The starting design is a 94-residue minibinder that lays several strands and their adjoining loops against its target, a zinc- or iron-chelating domain-containing protein.

Target sequence: MPRRCNSTRPAPSPRRGATLIAPMHPCLTCGACCAYFRVSFHWSEADPEQGGQVPIELTEPLRVHERVMRGTSATKPRCIALDADIGRYSRCTIHDRRPSVCAAVPASLEFGERSAQCDKSRLAHGLPLLLESDWVGVAEAERNPLP

Starting binder sequence: MKIYRIRNLIIKAIPKSKKPKNFEEVPPSPEYNIEQIYIFGAGFEFLPGGLLDEIEKILKKFKGVKIEKEEYSISAYLSKEDFEKLLEILKKLQ

Backbone model:
Amino acid sequence: MPRRCNSTRPAPSPRRGATLIAPMHPCLTCGACCAYFRVSFHWSEADPEQGGQVPIELTEPLRVHERVMRGTSATKPRCIALDADIGRYSRCTIHDRRPSVCAAVPASLEFGERSAQCDKSRLAHGLPLLLESDWVGVAEAERNPLP
Amino acid sequence: MKIYRIRNLIIKAIPKSKKPKNFEEVPPSPEYNIEQIYIFGAGFEFLPGGLLDEIEKILKKFKGVKIEKEEYSISAYLSKEDFEKLLEILKKLQ
Repeated sequence: MPRRCNSTRPAPSPRRGATLIAPMHPCLTCGACCAYFRVSFHWSEADPEQGGQVPIELTEPLRVHERVMRGTSATKPRCIALDADIGRYSRCTIHDRRPSVCAAVPASLEFGERSAQCDKSRLAHGLPLLLESDWVGVAEAERNPLP
Repeated sequence: MKIYRIRNLIIKAIPKSKKPKNFEEVPPSPEYNIEQIYIFGAGFEFLPGGLLDEIEKILKKFKGVKIEKEEYSISAYLSKEDFEKLLEILKKLQ
């Protein structure tokens, strides 16, 4: 059985054959865009009566029709909801309640095209641009979401 | 509220019956079947040059439309019927 217990064998890499470890989505080890762009959105996204899900306490007024995620309207932007060591790990503490703009920007090559936003933010944080190799296995998982 | 995604745009249709917390009061008008349409860039205030100007030209074709254009967004007050026409037009943009 190729699924296996630990092996002292030089030939196959038996733990490497443990396909239970999938490649991580590159954004889980990034966080750059959450610490680069001003994250503004329509006030209704923070209003439960309008069906908005963004926690209003994590936002502040920005313009006539907009609120902004706290920390992102600053000289050195960093979203208040970002729990990250940029380039090593990244988590949005409100991922399931993000402003729509955050869900709307794919990472470069995630769906076959480069994202200027992804590239600009990674360069600003000294990270290499994403490559096709970063998406091997991950792009297939994104195209076949779990039920 | 309903949210639509068309290319680099996020479009929100907001029911007439709500005053936004950050809005100046919309004047009452029995002539308007107002449903606020808020259009902004899907890319963190990063839009292709001229896109909002192109959208403004489209919006101006609707009779009696009130348009509020800002640096990264554009809003309009349209009837539901005009909004459906707007969506069809925006889906055909390349």

On the binder's strands, K12, I14 and Y38 gather around target H42, while I10 and F40 rest on target V101. One binder loop sets F44 against a largely nonpolar target patch that includes F37, V39, C102 and V105, and pairs binder E45 with target R38 and R63. All structures and binding effects here come from computation, not experiment. Each variant is built on the best design so far, called the template.

Relative to the template, S75T is predicted to weaken the association greatly. Binder S75, on the fifth strand, only grazes target H65. Threonine adds just a methyl group, yet the variant has no reliable bound pose, a result the contacts do not explain.

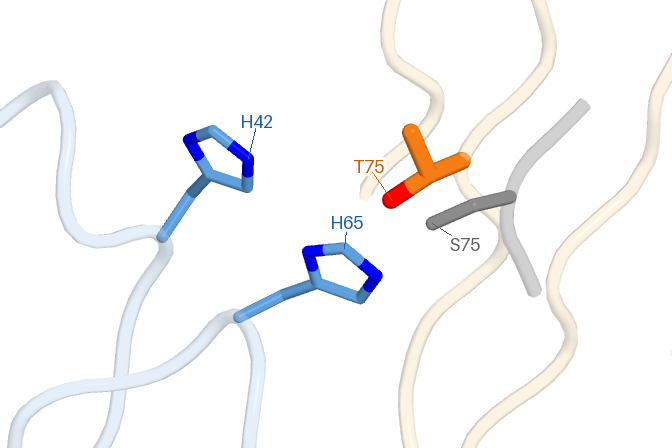
S75T is shown near target H42 and H65, with the old side chain gray, the new one orange and target residues blue. Here and below, any dashes link polar atoms that lie close in one sampled model; some don't hold up in repeat predictions, and the text doesn't count them.

The pair F40L and E70L is computed to be strongly unfavorable. In the template, strand residue F40 touches target V101, and loop residue E70 lies near the like-charged target E66. Any relief of that repulsion fails to yield a credible complex, and neither mutation can be blamed alone.

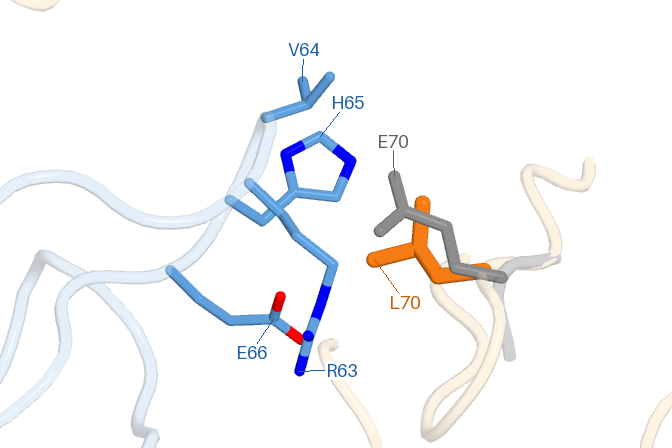
E70L is overlaid on the template's pose beside target R63, V64, H65 and E66.

In the K12R and P20W variant, predicted recognition is far poorer than in the template. K12, on the second strand, forms a salt bridge with target E45 and a hydrogen bond with target S100, while loop residue P20 meets target W43. Both replacements are bulkier and may crowd the interface, although the pose is too uncertain to tell.

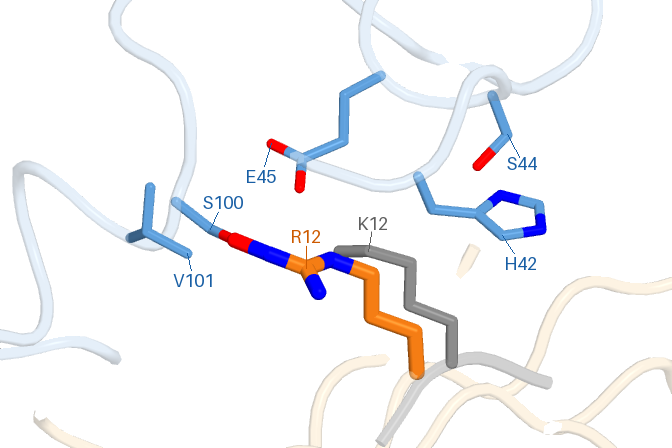
K12R is shown with target H42, E45 and S100.

When F46D and E70K are introduced, modelled binding declines sharply. Loop residue F46 originally leans on target Q117, and aspartate replaces its broad nonpolar surface with a charge. K70 could in principle attract target E66, but no dependable pose emerges to support that pairing.

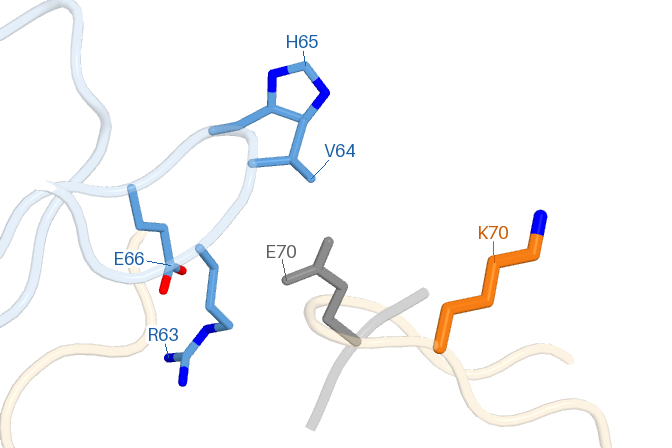
E70K is shown with target R63, V64, H65 and E66.

Compared with the template, I10L with E45L greatly weakens the predicted association, leaving the binder's placement unresolved. Strand residue I10 originally covers target S100 and V101. Leucine at 45 cannot form the salt bridges to target R38 and R63, a plausible cost that cannot be separated from the change at 10.

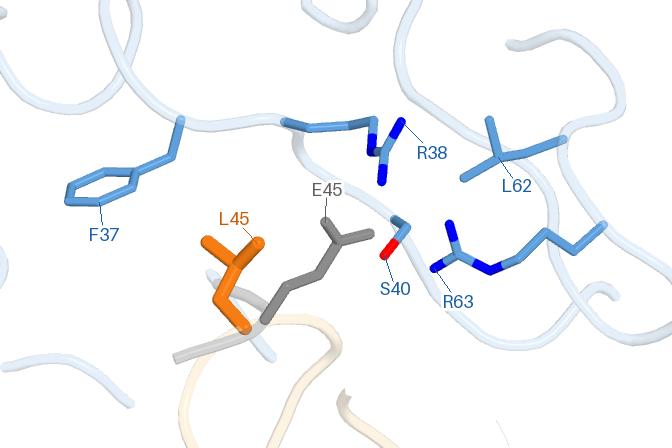
E45L is overlaid on the template's pose near target R38, S40 and R63.

I14Q is strongly unfavorable in the model. I14 lies on the second strand against target H42, and the variant finds no convincing orientation. This site seems to suit a compact nonpolar group better than a flexible amide.

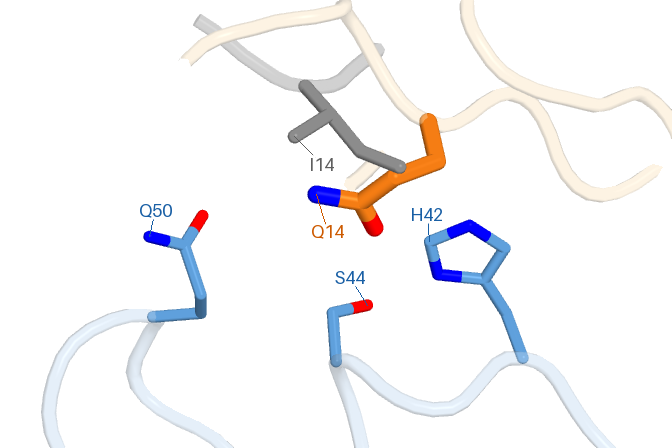
I14Q is shown with target H42, S44 and Q50.

In the K18Q and E45D variant, computed recognition is much poorer. Glutamine removes the charge that pairs loop residue K18 with target E49. Aspartate keeps the charge at 45 but may be too short for the target's arginines. Without a trustworthy pose, both explanations remain tentative.

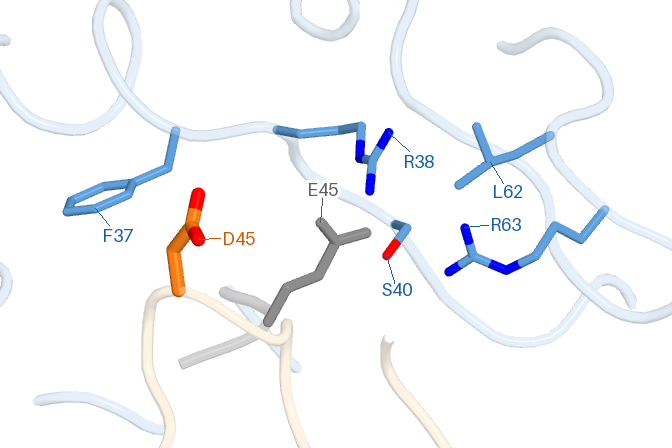
E45D is shown with target R38, S40 and R63.

When K12T and S75T are introduced, predicted binding improves greatly, and this variant becomes the template. T12 gives up the lysine's bonds to target E45 and S100 but stays against target H42, and T75 now rests on target H65. Binder I3 gains contact with target E45, and binder M1 forms a backbone-to-backbone hydrogen bond with target Q50. Since S75T alone fares badly, K12T makes the difference in this background, perhaps because a shorter side chain lets the surfaces settle together.

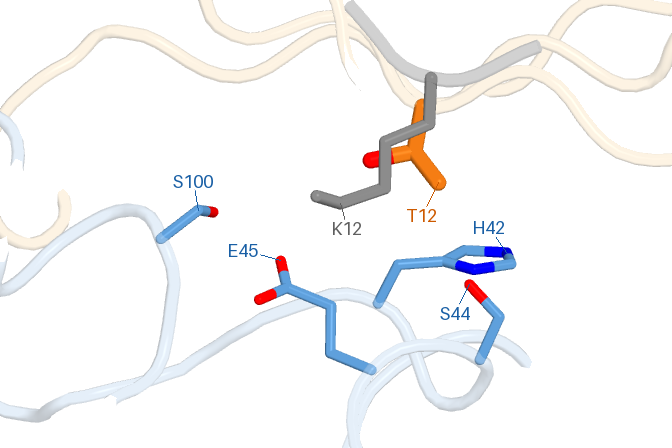
K12T is shown with target H42, E45 and S100.

Relative to the new template, F40Q strengthens the modelled association and is carried forward. Here F40, on the third strand, only brushes target S40 and V101. Glutamine lies against that valine and hydrogen-bonds to the backbone of target S40, while binder Q36 gains a hydrogen bond to target H42. The amide appears to satisfy a polar group that the phenyl ring could not.

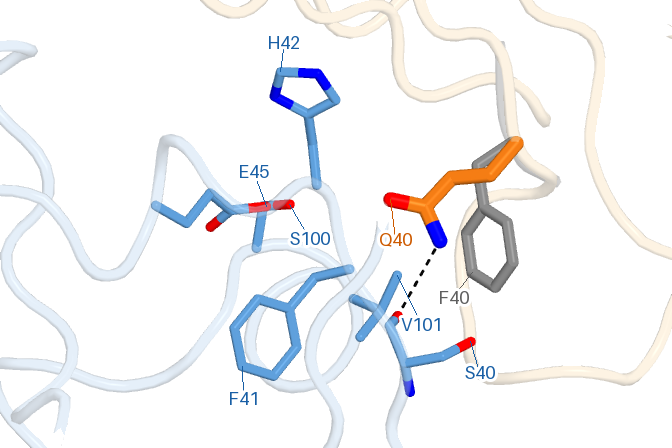
F40Q is shown with target S40, H42 and V101.

I10K is predicted to be highly unfavorable. The lysine exchanges packing on target S100 and V101 for a salt bridge to target E45 and a hydrogen bond to the same serine. However, binder Q40 loses its hold on target S40 and V101, and the backbone bond to target Q117 passes from binder G43 to F44. The new polar contacts seem to come at the expense of the surrounding fit.

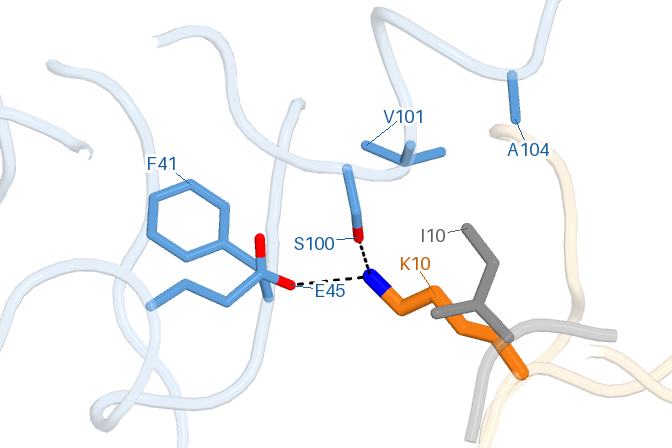
I10K is shown with target E45, S100 and V101.

In the F44K variant, modelled recognition is poorer than in the template. Lysine still lies along target F37, V39 and C102, but lacks the ring's contacts with target C33 and V105. Next door, binder E45 loses its bonds to target S40 and R63, suggesting that the ring both covers the patch and positions the loop.

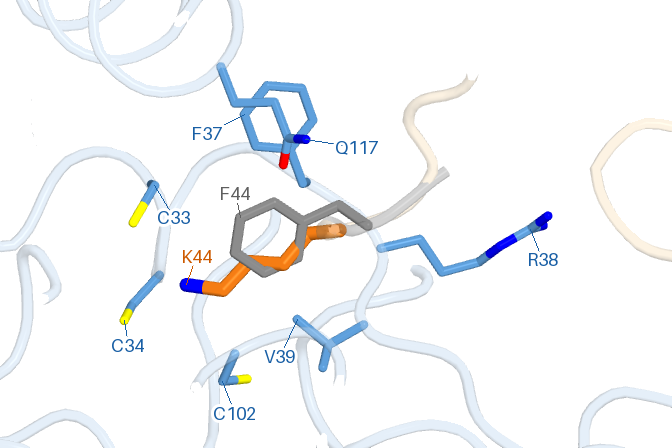
F44K is shown with target C33, F37, V39, C102 and Q117.

When P20L and E45P are introduced, computed binding declines. L20 scarcely reaches target W43, against which the original proline sat. P45 touches target F37 but forfeits the glutamate's bonds to target R38, R63 and S40, and the flanking binder residues F44 and F46 lose some packing. Lost charge pairing and a constrained loop are likely contributors, though position 20 may share the cost.

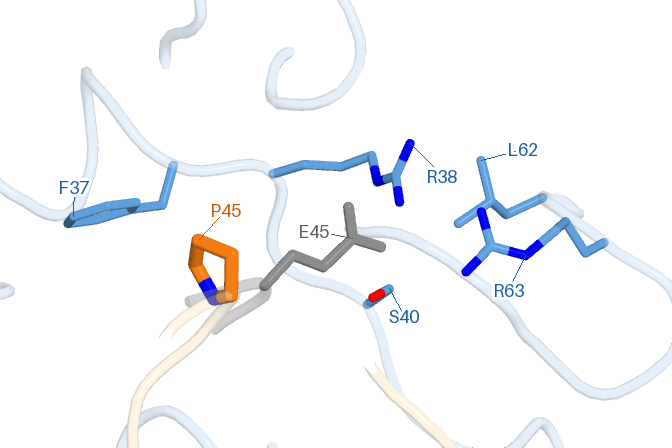
E45P is shown with target F37, R38, S40 and R63.

Against the template, M1Q with Q40Y weakens the predicted association. At the binder's N-terminus, Q1 retains a backbone bond to target Q50 but no longer packs against target E45 or Q50. Y40 still hydrogen-bonds to target S40, though no longer to its backbone, and binder Q36 and S73 lose their bonds to target H42 and E66, respectively. Either mutation could be responsible.

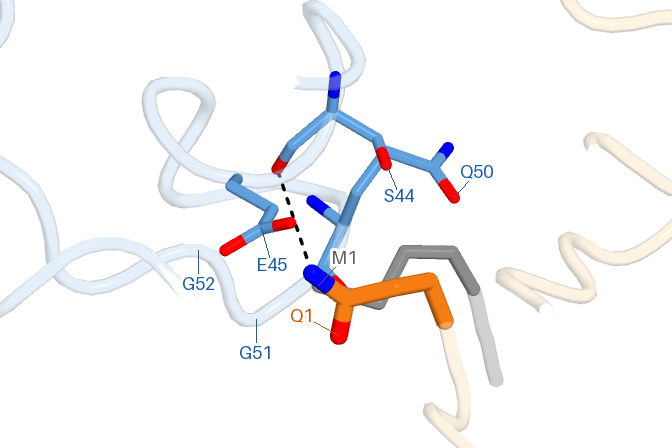
M1Q is shown with target S44, E45 and Q50.

The combination of F23Y and F44I is computed to be unfavorable. Loop residue F23 touches target W43 and R67 in the template, whereas Y23 makes no lasting contact. I44 reaches only target F37 and V39, and binder E45 again lets go of target S40 and R63. The resemblance to F44K suggests a need for the ring, although F23Y may also contribute.

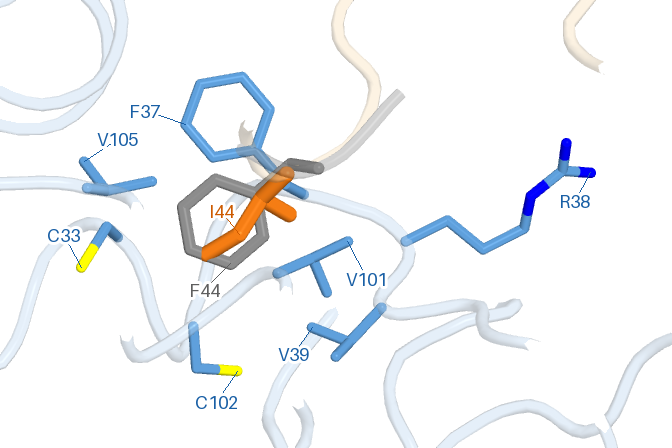
F44I is shown with target F37, V39, C102 and V105.

In the I14V and F46M variant, predicted recognition is improved over the template, and both mutations are kept. V14 remains against target H42 but leaves target W43, which gains a hydrogen bond with binder Q36. M46 preserves the packing on target F37, A116, Q117 and K120 and adds a backbone hydrogen bond to that glutamine. Binder I10 also reaches target A104, while binder Q40 and F44 shed some packing. Smaller or more flexible nonpolar groups may ease the fit, but the credit cannot be divided.

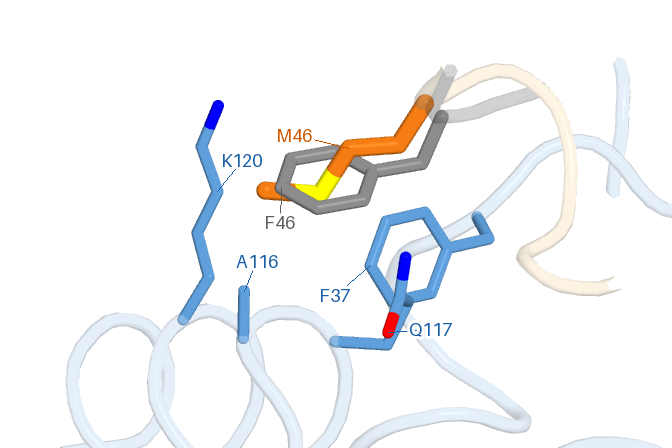
F46M is shown with target F37, A116, Q117 and K120.

This variant, carrying K12T, I14V, F40Q, F46M and S75T, ranks highest in the series. Its interface is modelled with confidence, and it is predicted to bind far better than the starting design.

Final binder sequence: MKIYRIRNLIITAVPKSKKPKNFEEVPPSPEYNIEQIYIQGAGFEMLPGGLLDEIEKILKKFKGVKIEKEEYSITAYLSKEDFEKLLEILKKLQ

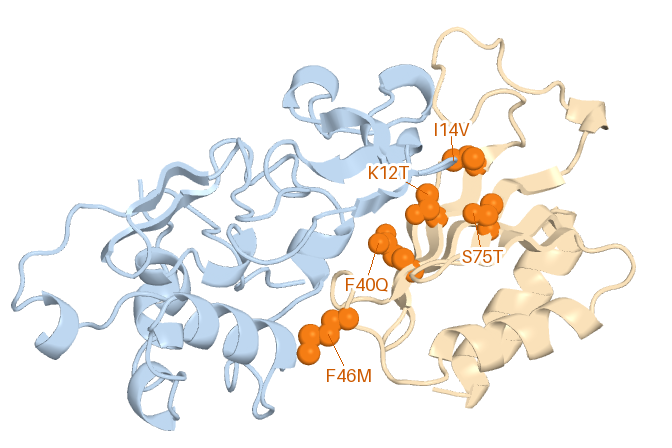
The whole final complex is shown with the target pale blue, the binder pale orange and the side chains that differ from the start as orange spheres.

For this target, the predictions favor a binder loop with an aromatic ring at 44 for the patch around target F37 and V39, a glutamate at 45 for target R38 and R63, and a nonpolar residue such as methionine at 46, with backbone hydrogen bonds to target Q117. On the strands, they favor isoleucine at 10 over target V101, compact threonine and valine at 12 and 14 against target H42, and glutamine at 40 for the backbone of target S40. Threonine at 75 is favored only alongside threonine at 12.

The predictions argue against lysine at 10 or 44 and glutamine at 14, and against keeping lysine at 12 when 75 is threonine. Less directly, because those mutations come in pairs, they discourage shortening or removing the acid at 45 and placing one at 46. A new salt bridge is not expected to pay if the neighboring packing and backbone hydrogen bonds are disturbed in making it.